# Mutational analysis of a nanobody designed against dihydrodipicolinate reductase

The target is dihydrodipicolinate reductase from Rhodobacterales.

Target sequence: MMWRSFLIGLLFLATPLQAQSVKLQAHEIEVLLTGNTAVGAWDGAAYRQYFEADGTTIYAQEGARSALGQWRVDAGKDEYQSLWTGDAVWEGWYVMEWDGDFFWVSKTTPPTPFEIVEGQSLVAE

Starting nanobody, numbered sequentially along the chain: QVQLVESGGGMVQPGGSLRLSCAASGFTLILYAMSWVRRAPGKGPEWVSDISAILATTYYADSVKGRFTISRDNAKNTLYLQMNSLKPEDTALYYCVKKGNSFIDPPNSWGQGTQVTVSS

The two are predicted to dock like this:
């Protein structure tokens, strides 16, 4: 079976050259996220995350408190980064686009799909 | 309100060229995958070409590769299809399609289409 999400996971584990053909550059990450809302699921739990132009980000998950933080894009690494209130260390993520979807990519998680809603949309309609 | 308005169709002789335009409003074009789809008289829809969202990766049906080019102008929020070396079998109503997503808005959004007629 060669479903594309499985293949993306294998590419993440295999070589960085194939991952780079689908990886967004820093300015592309900024265009995608700024003023928009990411919608997806972590561990089966749906979430929404809004990225304000001033560097504020708000994460909302059903059945949990919203989280506040800061976000930025590191141009030298082509990397989305976040710092949640109370934490001391920025976390980094690559963003990839494949077959019409976007993905959060890190060394510790499988590629995790998300979609974009334009504007602030922290509550599902 | 999502709107897609195609234009640039018309009548042309075999071997000719046309450029189709799709003016998009109500959404930011580069955040979504976009397609051209055509429907010939008496036939079902046929996929022609895709462009991915941010990365702008392009894909073509075998029947149009090397003759058609999908592109977009982000400042004008407009999708294009450059059609060269046109053949009578390219005669169809051409639609611009905003592709839906898995989590948020699964149905595709379609324009009204623009007619392309290739005949001697």
């Amino acid at each position: 079976m060669m479903w594309r999400s499985f293949l993306i996971g294998l590419l993440f584990l295999a070589t960085p050259l194939q991952a780079q053909s689908v990886k967004l550059q820093a300015h592309e990450i900024e265009v995608l996220l700024t003023g928009n809302t990411a919608v997806g699921a972590w561990d089966g739990a749906a979430y929404r995350q809004y990225f304000e132009a001033d560097g504020t980000t708000i994460y909302a998950q059903e059945g949990a408190r919203s989280a506040l933080g800061q976000w930025r894009v590191d141009a030298g690494k082509d990397e989305y980064q976040s710092l949640w209130t109370g934490d001391a260390v920025w976390e980094g993520w690559y963003v990839m686009e494949w077959d019409g979807d976007f993905f959060w990519v890190s060394k510790t998680t499988p590629p995790t799909p998300f979609e974009i809603v334009e504007g602030q949309s922290l509550v599902a309609e | 309100q999502v709107q897609l308005v195609e234009s640039g169709g018309g009548m042309v002789q075999p071997g000719g060229s046309l450029r189709l335009s799709c003016a998009a409003s109500g959404f930011t074009l580069i955040l979504y995958a976009m397609s051209w789809v055509r429907r010939a008289p008496g036939k079902g829809p046929e996929w022609v070409s895709d462009i991915s969202a941010i990365l702008a990766t392009t894909y073509y049906a075998d029947s149009v590769k090397g003759r058609f080019t999908i592109s977009r102008d982000n400042a004008k929020n407009t999708l294009y299809l450059q059609m060269n070396s046109l053949k009578p079998e390219d005669t169809a109503l051409y639609y611009c399609v905003k592709k839906g997503n898995s989590f948020i808005d699964p149905p595709n959004s379609w324009g009204q289409g623009t007619q392309v007629t290739v005949s001697s």

All structures here are predicted, and each reported effect reflects a computed assessment of the modelled interface, not a measurement.

## CDR1 and CDR2 leucines

The variant Leu31Met/Leu55Arg is strongly disfavored by the calculation. In the starting design, binder Leu31 lies against target Leu32 and Glu118, while binder Leu55 contacts target Val22, Leu24 and Glu97. The variant has no reliable binding geometry. Placing a charged arginine against two aliphatic side chains is a plausible cause, although the mutations are not tested separately. The starting sequence remains the working design.

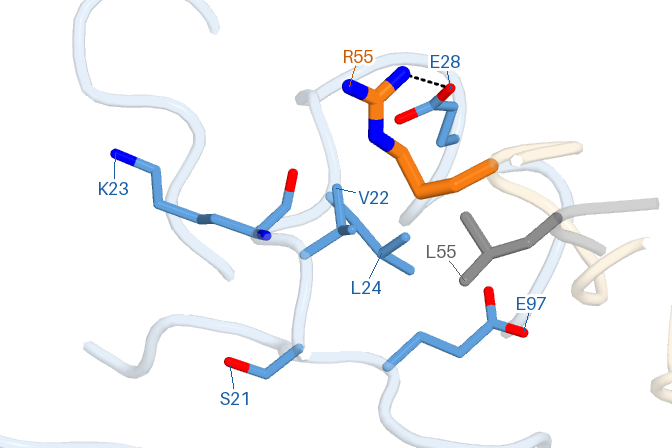
Leu55Arg beside target Val22, Leu24 and Glu97, with the old side chain in gray, the new one in orange and target residues in blue. Each close-up shows one of several predicted models, with close polar atoms joined by dashes; the text follows the consensus of the predictions, so the two can differ.

Leu31Lys/Leu55Phe is predicted to bind far more weakly than the working design. The same leucine contacts are at stake, and the nanobody again cannot be placed with confidence. Lysine might pair with target Glu118, but it also brings charge close to target Leu32. Phenylalanine preserves hydrophobicity with a larger, flatter shape. Either mismatch could be responsible.

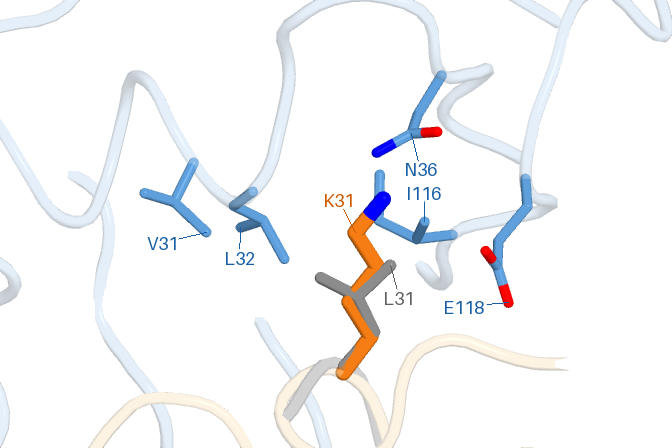
Leu31Lys, overlaid on the working design's pose, near target Leu32, Ile116 and Glu118.

## The CDR3 strand contact and neighboring hydrophobic sites

For Ser52Lys/Ser102Tyr/Phe103Tyr/Ile104Tyr, the predicted effect is strongly negative. In the working design, binder residues 102 to 104 form backbone hydrogen bonds with Glu115 on a target strand. Binder Phe103 rests on target Pro113 and Glu115, binder Ile104 covers target Val39 and Val117, and binder Ser52 only grazes target Glu97. No dependable complex emerges for the variant. Consecutive tyrosines may crowd the strand, though the lysine could also contribute.

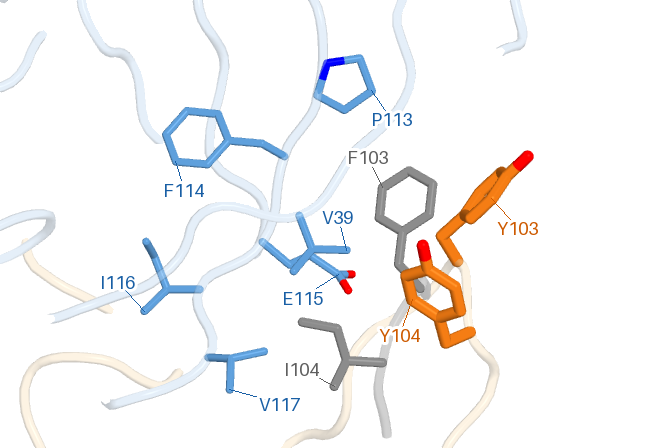
Ile104Tyr and Phe103Tyr, superimposed on the earlier pose, with target Val39, Pro113, Glu115 and Val117.

Leu29Ile/Ile54Phe/Ile104Phe/Pro107Lys is computed to be highly unfavorable. Binder Ile54 normally sits among target Leu24, Glu28, Leu32 and Phe102, whereas binder Leu29 and Pro107 make no persistent contact. The variant's placement is uncertain. Aromatic rings at both 54 and 104 may overfill sites that accommodate isoleucine, but neither can be blamed individually.

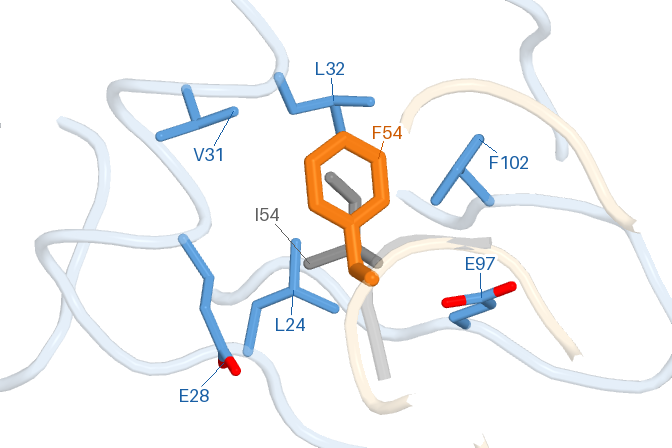
Ile54Phe, laid onto the earlier pose, among target Leu24, Glu28, Leu32 and Phe102.

Ser102Val is favored by the calculation and becomes part of the working design. Like serine, the valine makes a backbone hydrogen bond to target Glu115. The nanobody shifts, bringing its Ala33 and Ser52 against target Asp99 and its Phe103 against target Gly40. Because valine gains no packing of its own, the benefit may be indirect: β-branched residues favor an extended backbone, which could suit pairing with the target strand.

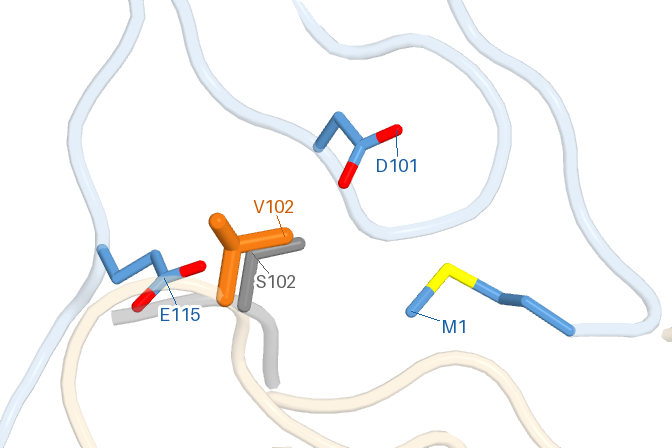
Ser102Val with target Met1, Asp101 and Glu115.

## CDR1 and its surroundings

The single mutation Leu31Asn has a large negative predicted effect. Leucine contacts target Leu32 and Glu118, and with asparagine no credible binding mode is found. Since the two side chains are of broadly similar size, the result suggests that this site depends on nonpolar surface.

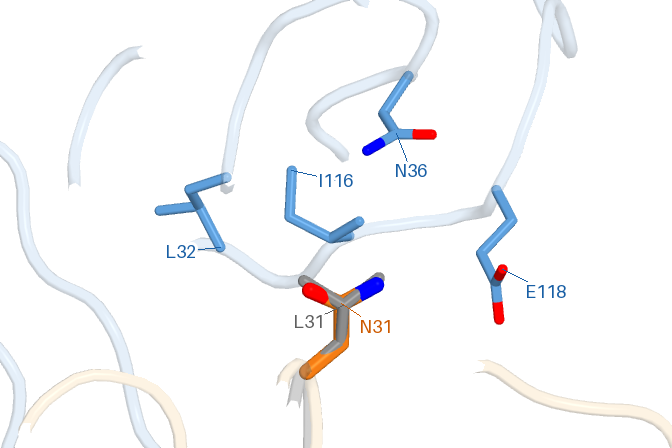
Leu31Asn, overlaid on the earlier pose, near target Leu32, Asn36, Ile116 and Glu118.

Leu31Ile/Tyr59Leu is predicted to bind more weakly. Binder Ile31 retains contact with target Glu118 but exchanges target Leu32 for Ile116. Binder position 59 loses its marginal contact with target Trp98 and Asp99, and a shift in pose separates binder Ala33 from target Asp99. Shape may therefore matter at 31 as well as hydrophobicity, although the loss of tyrosine is an alternative explanation.

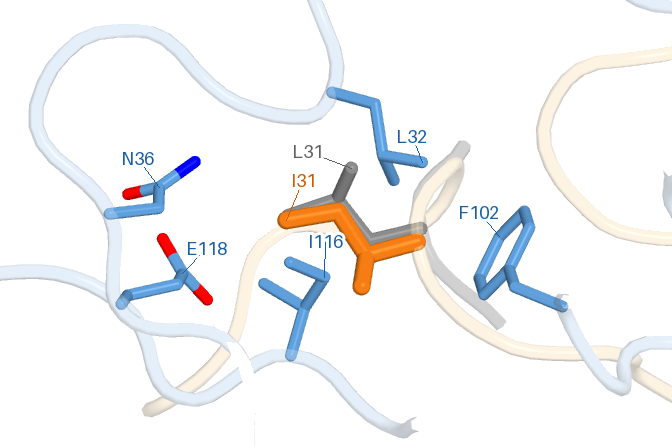
Leu31Ile beside target Leu32, Ile116 and Glu118.

The calculation strongly disfavors Tyr32Thr/Ser35Asp/Ile54Tyr/Val97Ile, and the bound arrangement is unresolved. Among the original binder residues, Tyr32 lightly touches target Ile116 and Glu118, while Ser35 and Val97 have no lasting contact. Only Ile54 is well packed, which makes a bulky, hydroxyl-bearing ring at that position a likely, though unproven, cause.

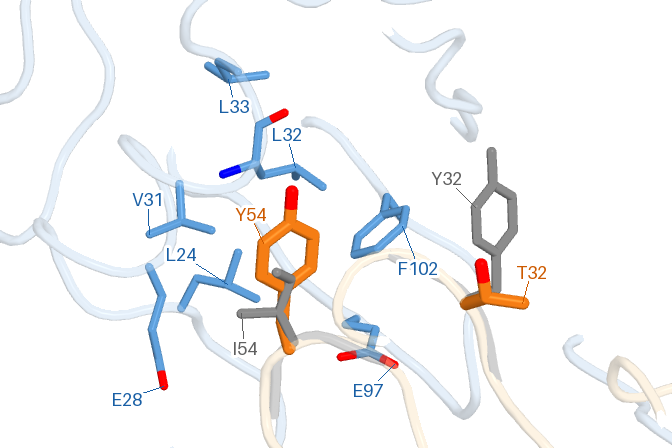
Ile54Tyr and Tyr32Thr, superimposed on the earlier pose, with target Leu24, Glu28, Leu32 and Phe102.

## CDR3 and the acidic patch facing CDR2

Val97Ile alone is computed to be essentially neutral and is not retained. Neither side chain engages the target steadily, although binder Tyr59 gains contact with target Asp99. This tolerance suggests that the preceding variant's penalty comes mainly from its other mutations.

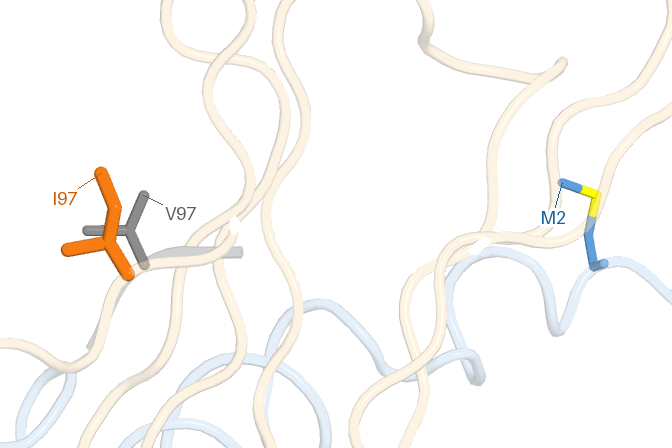
Binder mutation Val97Ile, shown with target Met2.

Ser52Arg/Ile104Ala is computed to be unfavorable. In the working design, binder Ser52 hydrogen-bonds to target Glu97 and contacts target Asp99. Arginine instead forms a salt bridge with Glu97, hydrogen-bonds to the target backbone at Gln20 and Glu97, and reaches target Val22. Binder Ala104 makes a backbone hydrogen bond to target Glu115 but gives up the packing on target Val39 and Val117. The pose also moves, and binder Ala53 loses its backbone hydrogen bond to Glu97. The added polar contacts apparently do not compensate for these losses.

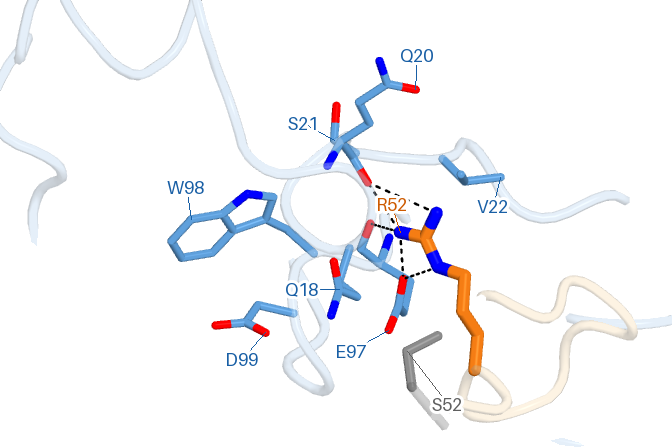
Ser52Arg with target Gln20, Val22, Glu97 and Asp99.

Ile104Val/Asn108Asp is predicted to bind more tightly, and both mutations join Ser102Val in the working design. Binder Val104 keeps the packing on target Val39 and Val117 while restoring the backbone hydrogen bond to target Glu115. Binder position 108 loses a faint contact with target Met2, and binder Tyr59 settles against target Asp99. Valine may be small enough to let the backbone approach yet large enough to cover the hydrophobic patch, but its contribution cannot be separated from that of Asp108.

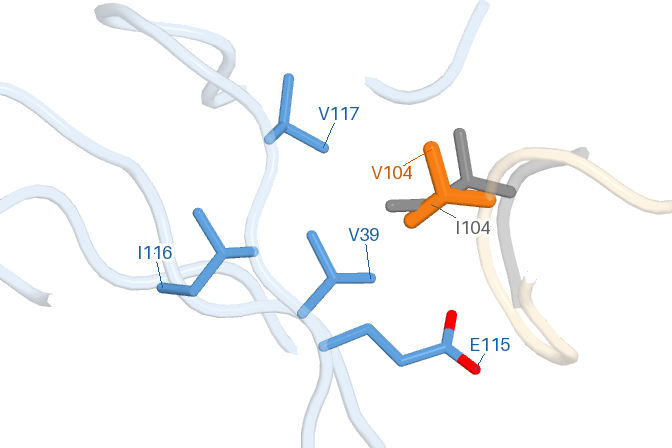
Ile104Val beside target Val39, Glu115 and Val117.

The predicted effect of Leu31Asn/Tyr59Met/Val102Ala/Phe103Asn is strongly negative. Before mutation, binder Phe103 lies across target Val39, Gly40 and Glu115, binder Val102 bonds to Glu115 through the backbone, and binder Tyr59 meets target Asp99. No trustworthy pose remains afterward. Leu31Asn is already severely disfavored alone, so this variant says little about the other positions.

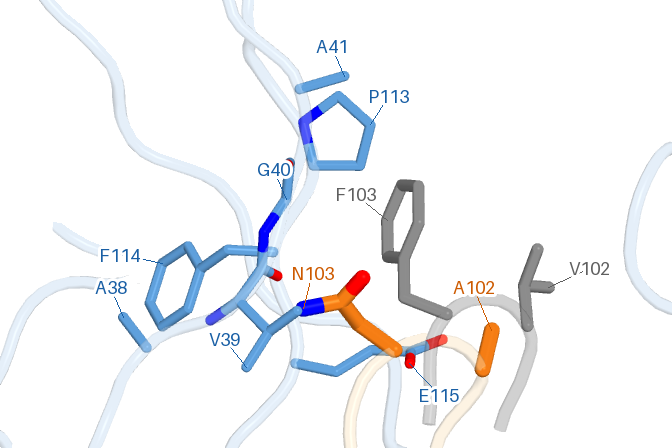
Phe103Asn and Val102Ala, laid onto the earlier pose, near target Val39, Gly40, Pro113 and Glu115.

Ile30Thr/Ser52Arg/Leu55Phe/Lys99Glu is predicted to bind much more weakly, with no well-defined complex. Binder Lys99 forms a salt bridge with target Asp99 in the working design, so glutamate could turn an attraction into a repulsion. The variant also enlarges binder Ser52 and Leu55, both beside target Glu97, and replaces binder Ile30, which only brushes target Val31. Charge reversal and crowding are both plausible explanations.

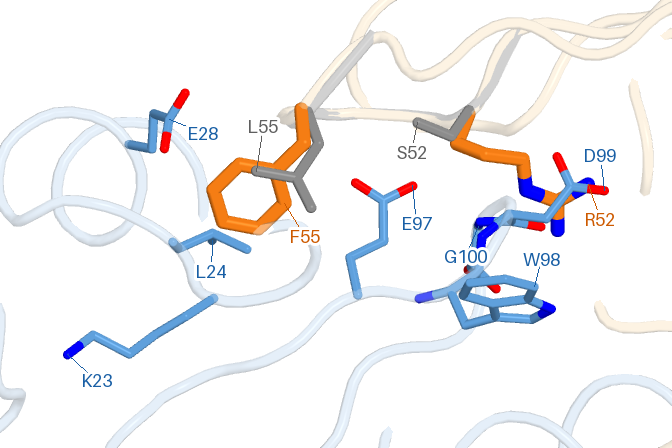
Leu55Phe and Ser52Arg, overlaid on the earlier pose, with target Leu24, Glu97 and Asp99.

## CDR2 and the interface periphery

Ser52Thr/Asn101Gly leaves predicted binding about the same, and the working design is unchanged. Binder Thr52 keeps contact with target Asp99 but lacks serine's hydrogen bond to target Glu97, while binder Gly101 gives up most of asparagine's contact with target Glu115. Binder Phe103 gains packing on target Pro113, whereas binder Ala33, Asp50 and Tyr59 withdraw from target Asp99. These changes appear to balance.

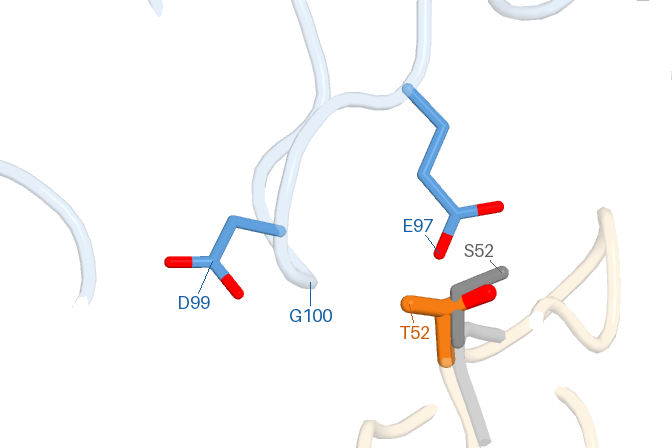
Ser52Thr beside target Glu97, Asp99 and Gly100.

Ile54Asn is computed to be highly unfavorable. Isoleucine fills the site formed by target Leu24, Glu28, Leu32 and Phe102, and the asparagine variant cannot be positioned reliably. Asparagine could in principle keep the backbone hydrogen bond to target Glu97, so this isolated mutation points to the hydrophobic side chain as the important feature.

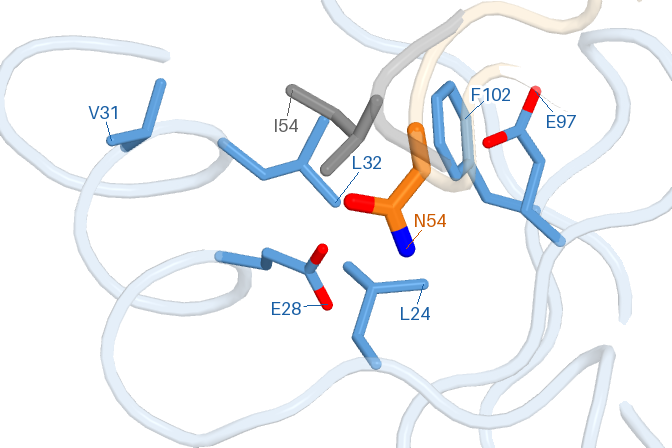
Ile54Asn, superimposed on the earlier pose, among target Leu24, Glu28, Leu32 and Phe102.

Phe27Tyr/Ile54Trp/Leu55Glu/Tyr59Asn is heavily disfavored by the calculation and yields no convincing complex. Tryptophan may be too large for the site occupied by binder Ile54. Glutamate at 55 would put negative charge against target Val22 and Leu24, close to the acidic Glu97. The variant also alters binder Phe27, which skims target Glu118, and binder Tyr59, which contacts target Asp99, so no single cause is established.

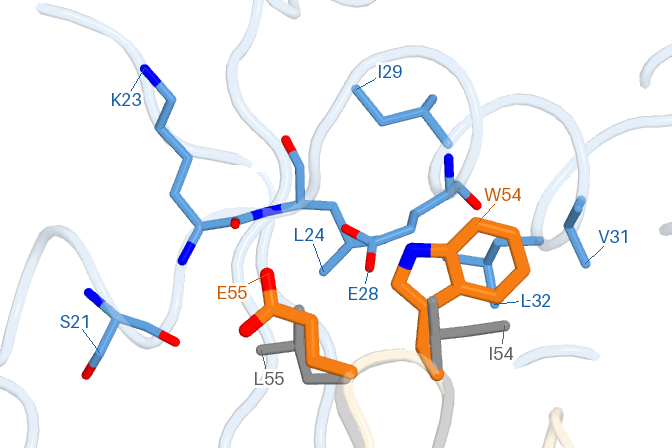
Ile54Trp and Leu55Glu, laid onto the earlier pose, near target Lys23, Leu24, Glu28 and Leu32.

For Phe27His/Ser52Thr/Asn101Gly/Pro107Phe, the predicted effect is positive, and all four mutations are retained. Binder Thr52 loses the hydrogen bond to target Glu97 but lies against target Asp99 and Gly100, and binder Gly101 keeps only slight contact with target Glu115. Binder Phe103 extends onto target Pro113 and Phe114, while binder Ala33, Asp50 and Tyr59 leave Asp99.

Because Ser52Thr/Asn101Gly alone is neutral, the gain seems to require Phe27His, Pro107Phe or both, possibly together with that pair. Their own contacts do not explain it: position 27 still only skims target Glu118, and position 107 has no steady partner on the target.

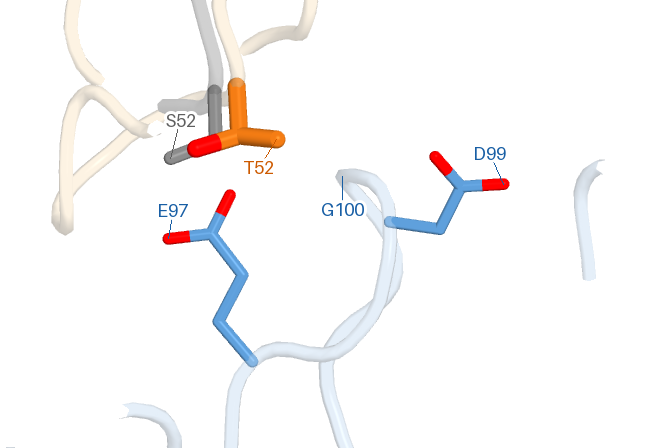
Ser52Thr in this variant, with target Glu97, Asp99 and Gly100.

## The complete interface

The best design overall carries Phe27His/Ser52Thr/Asn101Gly/Ser102Val/Ile104Val/Pro107Phe/Asn108Asp. It is predicted to bind far more tightly than the starting nanobody, and its interface is modelled with confidence.

Final sequence: QVQLVESGGGMVQPGGSLRLSCAASGHTLILYAMSWVRRAPGKGPEWVSDITAILATTYYADSVKGRFTISRDNAKNTLYLQMNSLKPEDTALYYCVKKGGVFVDPFDSWGQGTQVTVSS

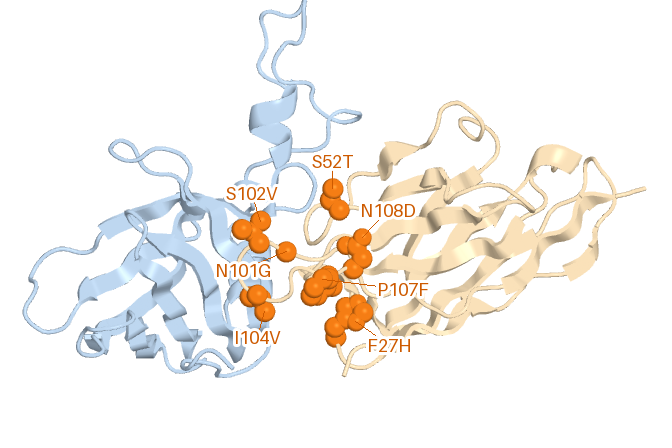
The final complex, with the target in pale blue, the binder in pale orange and side chains that differ from the start as orange spheres.

The predictions favor medium-sized aliphatic side chains at binder positions 31, 54 and 55. Here Leu31, Ile54 and Leu55 cover the hydrophobic surface formed by target Val22, Leu24, Leu32 and Phe102. Single mutations support this preference at 31 and 54, whereas the evidence at 55 comes only from combinations. Hydrogen bonds frame this packing, running from the backbone of binder residues 53 to 55 to target Glu97, from binder Thr28 to target Glu118, and from binder Tyr32 to the backbone of target Ile116.

In CDR3, the calculation favors backbone hydrogen bonding from binder residues 102 to 104 to target Glu115. Valine suits position 102, phenylalanine at 103 spreads over the adjacent target strands, and a compact branched residue at 104 covers target Val39 and Val117. Near target Asp99, the favored designs keep a small serine or threonine at binder position 52 and a lysine at binder position 99.

The predictions argue most directly against a polar residue such as asparagine at binder position 31 or 54. With less certainty, because the mutations occur in combination, they also disfavor aromatic rings at 54, 55 or 104, charge at 31 or 55, alanine at 104 and charge reversal at 99. Overall, they favor preserving close hydrophobic fit and backbone hydrogen bonds over adding bulk or polar contacts at their expense.